# An antibody Fv against a DUF2750 domain-containing protein

An aspartate on a helix of the target, a DUF2750 domain-containing protein from Eubacteriales, lay amid a site where acidic side chains bordered a hydrophobic patch. The structures and the effect of every substitution were inferred by computation, not measured.

Target sequence: MTSKEIQGVFAADKSKQYEYFIKKVADFEEVWSLKDDEGWATLGLEDREYFPVWPTREMAQLCAEEEWASYYPESIELEEFLTEWLSGLQEDNIRVTVMWHSGEGIDPDWERLKADIENELEKY

Starting Fv: VH: QVQLVQSGAEVKKPGASVKVSCKASGYTGKGYSIHWVRQAPGQGLEWIGKIYTMIGNTHFNQKFEDRATLTVDRSTSTVYMELSSLRSEDTAVYYCAKTDDGYMAYWGQGTTVTVSS VL: DIQMTQSPSSLSASVGDRVTITCRTSGNIDDDLAWYQQKPGKAPKLLIYNADNLADAVPSRFSGSGSGTDYTLTISSLQPEDFATYYCQHNNQRSSTFGGGTKVEIK

Computed backbone of the complex, before any changes:
Amino acid sequence: MTSKEIQGVFAADKSKQYEYFIKKVADFEEVWSLKDDEGWATLGLEDREYFPVWPTREMAQLCAEEEWASYYPESIELEEFLTEWLSGLQEDNIRVTVMWHSGEGIDPDWERLKADIENELEKY
Amino acid sequence: QVQLVQSGAEVKKPGASVKVSCKASGYTGKGYSIHWVRQAPGQGLEWIGKIYTMIGNTHFNQKFEDRATLTVDRSTSTVYMELSSLRSEDTAVYYCAKTDDGYMAYWGQGTTVTVSS
Amino acid sequence: DIQMTQSPSSLSASVGDRVTITCRTSGNIDDDLAWYQQKPGKAPKLLIYNADNLADAVPSRFSGSGSGTDYTLTISSLQPEDFATYYCQHNNQRSSTFGGGTKVEIK
């Protein structure tokens, strides 16, 4: 993806950004986040902890700034994300934030996120 | 069926470090939290910190933040707690505990750490 | 950080007695509270979670109640195996706090 394409996606409204994420992860069968040598990136908002996800390496890389400047993109296989990660994150009450950029993201609960991806996978 | 087995007792001198292991078995999921709790002789329970084993992220009681380190070896389902710059008041039994639905449902047998000169 | 105050710190009771232990918090914890039992030389055992839910294999004589900042563990008819120290505990995403404990002794 080019920087212009990435900026265009992030400029869309939140529902379109979410739809873009769902379609891309279903198509590419992978989910991207950020990690370093010690663990994966998280962010805290009020009393909640969030795990950030993006549909592409380039979008995750764009968000590797400030406290995440030393982090690098790493992918999770979609089947593993759906069958292992979402349940593990739910067990620890870590929400998922989708398309996090400039202090905002889309924050579905674990079951909604799983269902939306699985529904997209079934359209074929 | 979930079991947590900790490493054996340790005797240390002041200023040293100790590393205690906690091996989990009987759990089939990949994501869980391990908490560390200690209890000095005749005292109550004191929370040290926790690790989210799936993501490696940690949180600590402020009292221990500069001296405690938690790590995980996912291939062996083993979590490690290291406490550095030991002093006599660190003498305690150290427990690991696994959460179920956010509460410490499963506990290791405890590891006695004695710090003496 | 939430402070947890248990009372009493100790009590003496006889088999068959009704025992009540309280835990007061410095702020509303929205029922995110657990109770643990610990016997000498043993690891703690979870009794109650989410203020009033009985953990697996825990006898029905144990019950939890309360809300907001005031919580109670009740043993309806004390048994010989119930002589132990009891702890309340609250956790949030970043931390966990135990109460000071209540030692239940044989009278």

Residues are numbered sequentially along each chain, and those of the antibody are marked heavy or light. At the start, that aspartate, target D92, was met by heavy S33, heavy Y52 and light Q93, while heavy M54 and I55 covered the hydrophobic patch. Each step was made on, and compared with, the best design so far, called the template.

## CDR-H2 and the loops around it

In step 1, heavy I55Y + G56H in CDR-H2 was predicted to be strongly deleterious. Heavy I55 had paired its backbone with that of target W40 and rested against target W40 and F51, while heavy G56 grazed target E38. The variant could not be placed reliably. The new rings may have crowded the loop, or it may have needed glycine's flexibility.

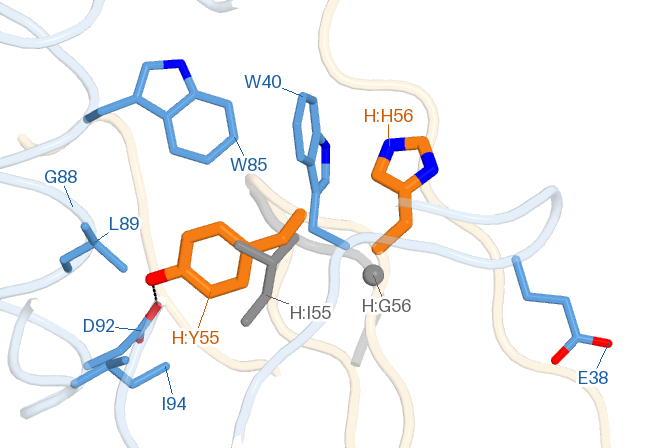
Heavy I55Y + G56H near target E38, W40 and W85, with old side chains gray, new ones orange and target residues blue. Dashes in these pictures mark polar contacts in a single prediction; some don't hold up in repeat predictions, and the text doesn't count them.

With heavy Y52F in step 2, the modelled interface deteriorated sharply. This CDR-H2 tyrosine had hydrogen-bonded to target E49 and lain against target D92 and I94; with phenylalanine, no dependable binding geometry emerged. Since only the hydroxyl was removed, its bond to the carboxylate was probably important.

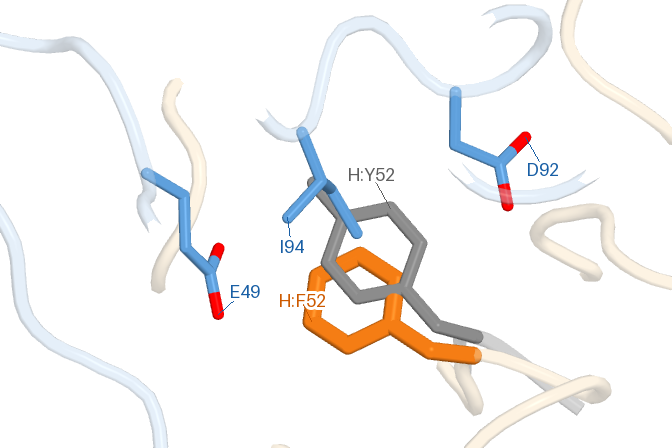
Heavy Y52F beside target E49, D92 and I94.

Step 3, light Q93G in CDR-L3, was expected to give a much weaker binder. The glutamine had leaned on target E49 and N93 and hydrogen-bonded to the backbone of target D92 and N93. Glycine has no side chain to reach them, which may explain why the complex became uncertain.

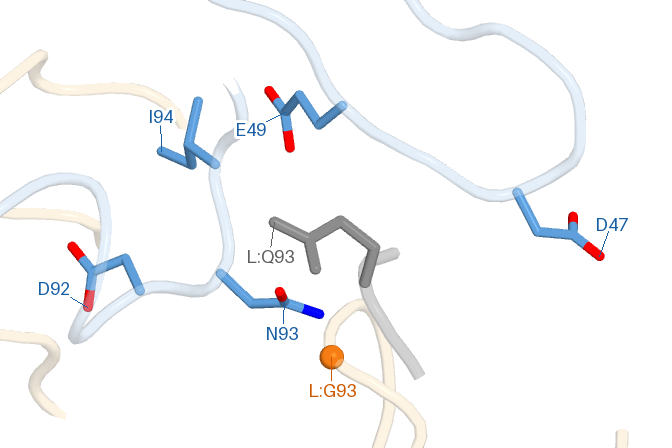
Light Q93G facing target E49, D92 and N93.

Heavy K30F + N57Y, step 4, made the modelled interaction far weaker. In CDR-H1, heavy F30 kept the lysine's contact with target E84 and added target W85. In CDR-H2, heavy Y57 merely rested on target T42, where asparagine had formed a hydrogen bond, and heavy Y52 lost its bond to target E49. Aromatic packing apparently made a poor substitute for polar pairing.

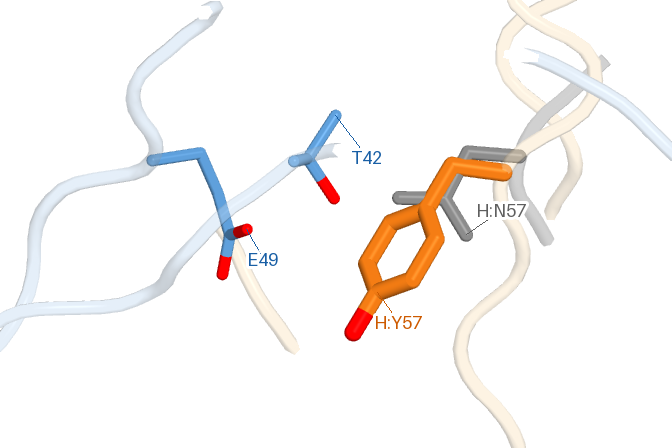
Heavy N57Y with target T42 and E49.

In step 5, heavy T53F + D100E was predicted to be beneficial, and the variant became the template. Heavy position 53 in CDR-H2 made no persistent target contact before or after. In CDR-H3, heavy D100 had sat near the like charge of target E91, whereas heavy E100 made no lasting contact.

Elsewhere, the backbone of heavy Y32 gained a bond to target D92, heavy Y52 settled against target E49, and heavy M54 reached target L89, although heavy I55 left target F51. Reduced repulsion or a shift in the loops could have helped, but neither substitution was tested alone.

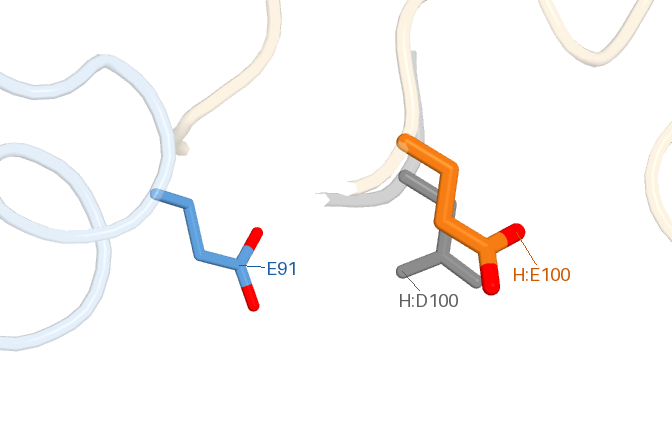
Heavy D100E and target E91.

Step 6 introduced heavy G31L + S33K in CDR-H1, and the modelled interface deteriorated greatly. Heavy G31 had skimmed target G88, E91 and D92, and heavy S33 had bonded to target D92 through backbone and hydroxyl. The variant had no reliable placement. Although lysine complements an acid in charge, there was probably too little room for these larger side chains.

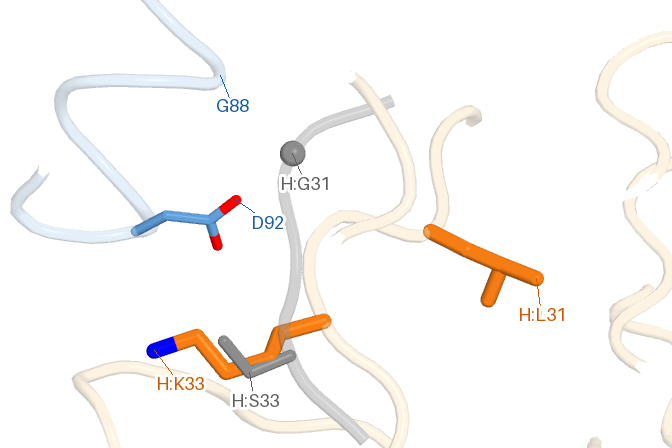
Heavy G31L + S33K beside target G88 and D92.

Heavy Y52N, in step 7, was expected to bind far more weakly. Asparagine bonded to target D92 but gave up the tyrosine's packing and its bond to target E49. Heavy N57 switched from target T42 to E49, and heavy Y32 lost its backbone bond to target D92. A short polar group seemed unable to do the work of the phenol ring.

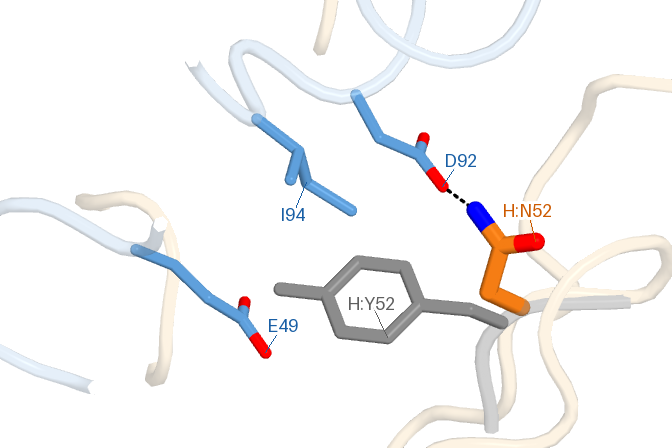
Heavy Y52N among target E49, D92 and I94.

The modelled interaction got weaker with heavy M54I + I55L in step 8. Methionine had stretched across target W85, G88 and L89, whereas the branched isoleucine reached only W85. Heavy L55 kept the backbone bond and packing with target W40 but exchanged target W85 and I94 for F51 and L89. Heavy Y32 also lost its bond to target D92. Shape therefore appeared to matter even among hydrophobic residues.

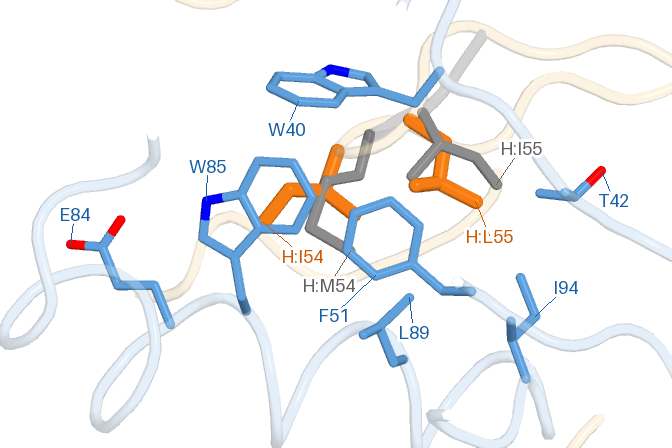
Heavy M54I + I55L against target W40, F51, W85 and L89.

## The surroundings of target E49, D92 and W40

Step 9, heavy N57K + light Q93N, was predicted to be highly deleterious. The lysine only brushed target T42 and E49, forfeiting the hydrogen bond to T42. The shorter amide of light N93 bonded to the backbone of target E49 and D92 but no longer engaged target N93. Heavy K30 lost a salt bridge to target E84, and heavy Y52 and M54 lost packing against target E49 and L89, respectively. Either substitution could have set off these losses.

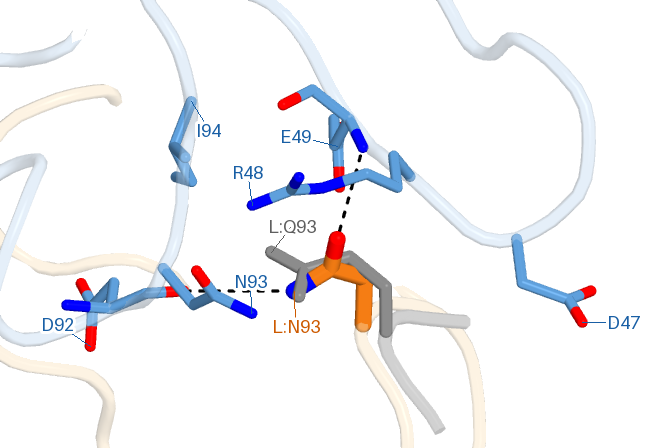
Light Q93N near target E49, D92 and N93.

With heavy Y32F + D101N in step 10, the modelled interface improved, and both substitutions entered the template. In CDR-H1, heavy F32 retained the backbone bond to target D92. In CDR-H3, neither residue at heavy position 101 held a steady contact in this comparison. The contacts did not explain the gain, although shedding a negative charge may have suited this acidic site.

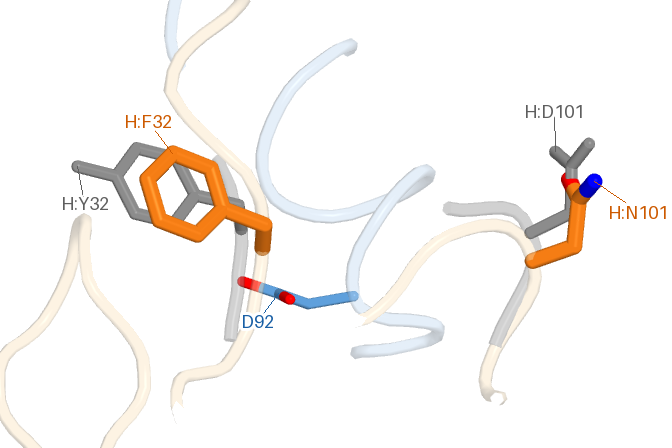
Heavy Y32F + D101N with target D92.

Heavy G31N + I55T, step 11, was expected to be a much weaker binder, and its position on the target was uncertain. Heavy G31 had lightly touched the helix bearing target G88, and heavy I55 had nestled against target W40, W85 and I94. Asparagine might have crowded the helix, while the smaller, polar threonine might have covered the hydrophobic patch poorly.

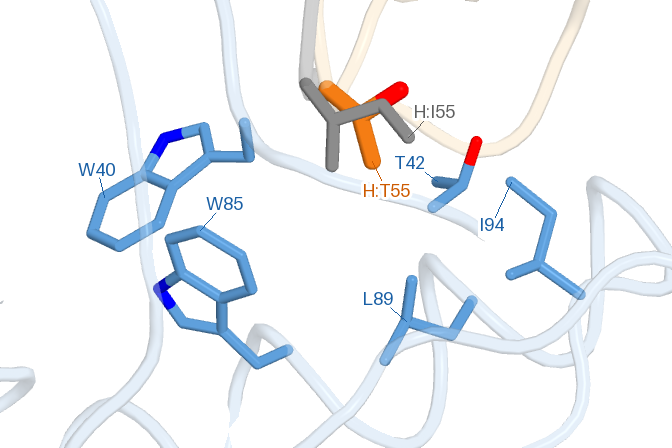
Heavy I55T, overlaid on the earlier design's pose, near target W40, W85 and I94.

In step 12, heavy Y52H weakened the modelled interaction severely. No trustworthy arrangement replaced the tyrosine's contacts with target E49, D92 and I94. Histidine is aromatic and can donate a hydrogen bond, but its reach is shorter. Together with the phenylalanine and asparagine variants, this suggested a need for both the ring and its distant hydroxyl.

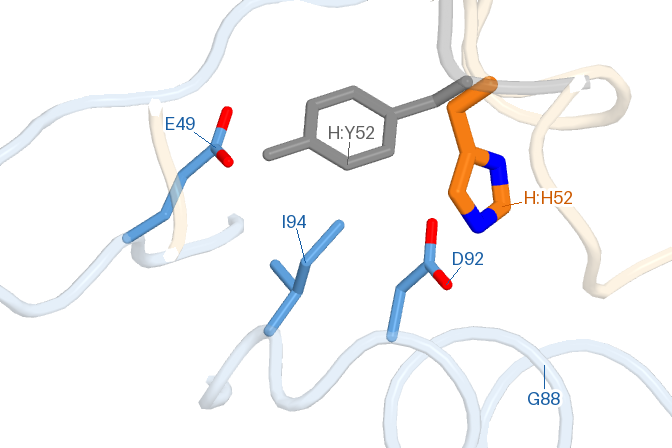
Heavy Y52H beside target E49, D92 and I94.

Step 13 combined heavy I55F + light R94G and was predicted to be strongly deleterious. The isoleucine had fitted against target W40, W85 and I94, whereas the CDR-L3 arginine only grazed target L43 and G44. The variant could not be docked with confidence. As in step 1, a ring at heavy position 55 may have been too bulky, though glycine could also have loosened CDR-L3.

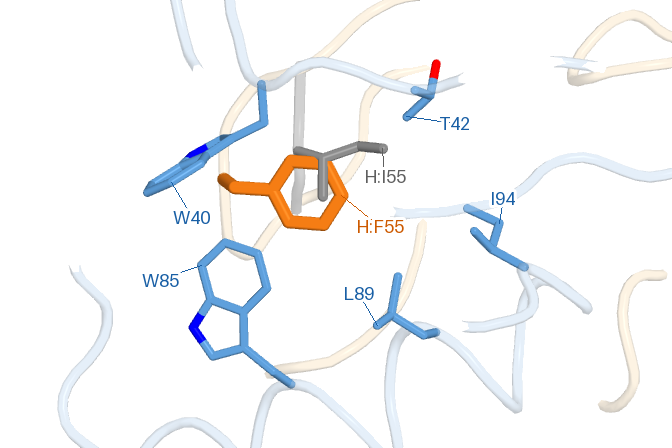
Heavy I55F facing target W40, W85 and I94.

After heavy I55L + light Q93N in step 14, the modelled interface deteriorated markedly. Leucine kept the backbone bond to target W40 and lay against target W40, F51, W85 and L89, but left target I94. Light N93 bonded to the backbone of target E49, D92 and N93, yet no longer packed against target N93. These local contacts hardly explained so large a decline; the cost may have lain elsewhere, as heavy K30 lost its salt bridge to target E84 and heavy F32 its bond to target D92.

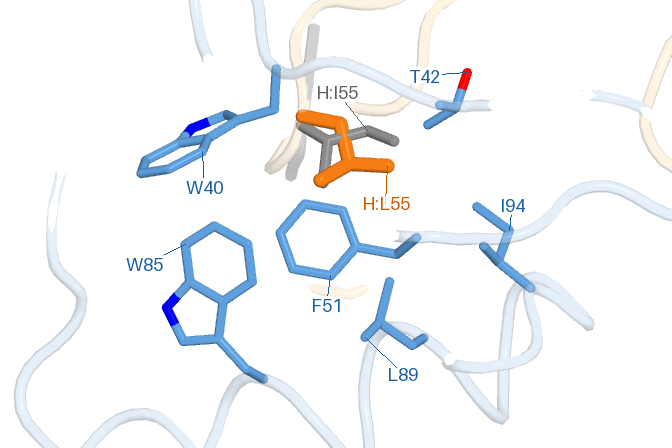
Heavy I55L among target W40, F51, W85 and L89.

## CDR-H1 and CDR-L3

Heavy S33T, step 15, was predicted to be neutral and was not carried forward. Threonine preserved the serine's backbone and hydroxyl bonds to target D92, so its extra methyl group seemed tolerable. Heavy K30 gained packing against target E84, while heavy F32 lost its backbone bond to target D92.

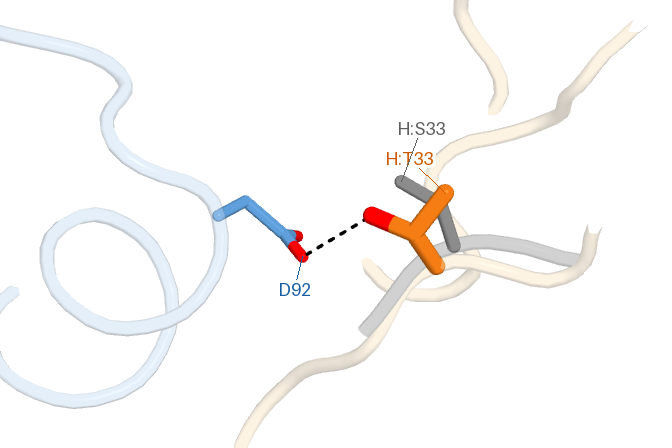
Heavy S33T next to target D92.

In step 16, light R94F made the modelled interaction stronger and joined the template. Where arginine had only brushed target L43 and G44, phenylalanine lay along target D47, R48 and E49. Heavy H59 in CDR-H2 also gained packing against target E49. Charged residues offer backbone and methylene surfaces, and a flat ring apparently used these better than the flexible arginine had.

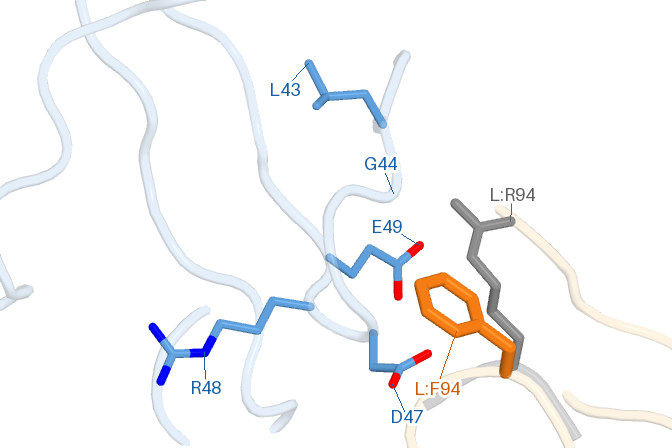
Light R94F with target L43, G44, D47, R48 and E49.

Step 17, heavy K30T + F32N, was expected to yield a weaker binder. Threonine replaced the lysine's salt bridges to target E80 and E84 with a hydrogen bond to the E84 backbone. Heavy N32 kept its backbone bond to target D92, but heavy S33 lost its side-chain bond there, and heavy N101 lost a backbone bond that it made to target E91 in this template. Lost charge pairing and a disturbed CDR-H1 were both plausible causes.

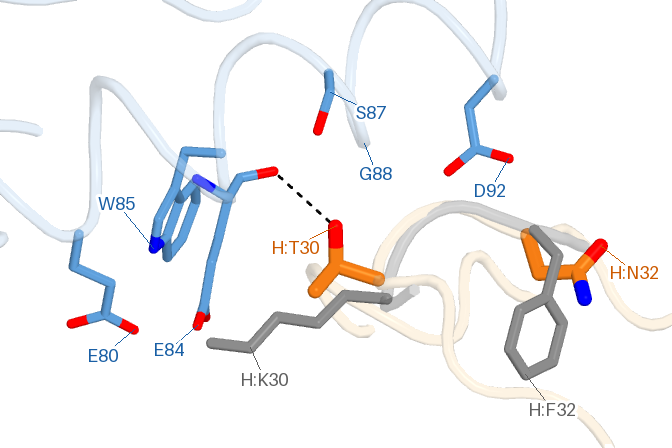
Heavy K30T + F32N near target E80, E84 and D92.

## The interface as a whole

The best design was the template from step 16, carrying heavy Y32F + T53F + D100E + D101N and light R94F. Its interface was modelled with confidence and predicted to be far better than that of the starting Fv.

Final Fv: VH: QVQLVQSGAEVKKPGASVKVSCKASGYTGKGFSIHWVRQAPGQGLEWIGKIYFMIGNTHFNQKFEDRATLTVDRSTSTVYMELSSLRSEDTAVYYCAKTENGYMAYWGQGTTVTVSS VL: DIQMTQSPSSLSASVGDRVTITCRTSGNIDDDLAWYQQKPGKAPKLLIYNADNLADAVPSRFSGSGSGTDYTLTISSLQPEDFATYYCQHNNQFSSTFGGGTKVEIK

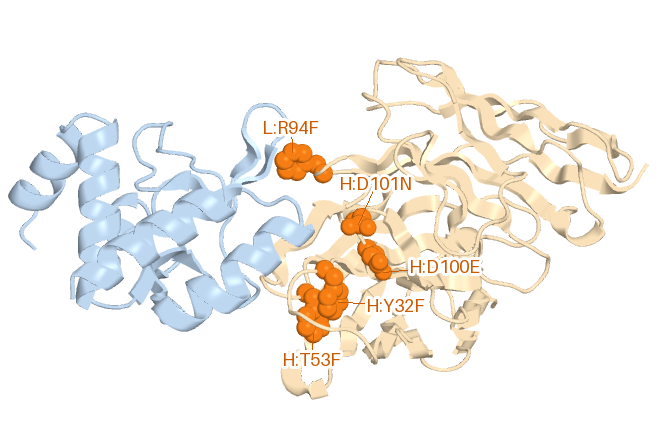
The final complex, with the target pale blue, the binder pale orange and side chains that differ from the start shown as orange spheres.

The predictions favored a closely fitted polar core around target E49 and D92: tyrosine at heavy 52, a small hydroxyl residue at heavy 33 and glutamine at light 93, supported by heavy N57 and H59. Beside it, they favored heavy M54 and I55 on the hydrophobic patch around target W40 and W85. At the edges, they favored lysine at heavy 30 opposite target E80 and E84, phenylalanine at light 94 along target D47 to E49, and possibly less negative charge in CDR-H3.

The clearest changes to avoid were replacing heavy Y52 and removing the side chain of light Q93. On the less certain evidence of paired substitutions, the predictions also argued against enlarging heavy G31 or G56, putting lysine at heavy 33, reshaping heavy M54 and I55, shortening light Q93, and giving up the polar contacts of heavy K30 and N57.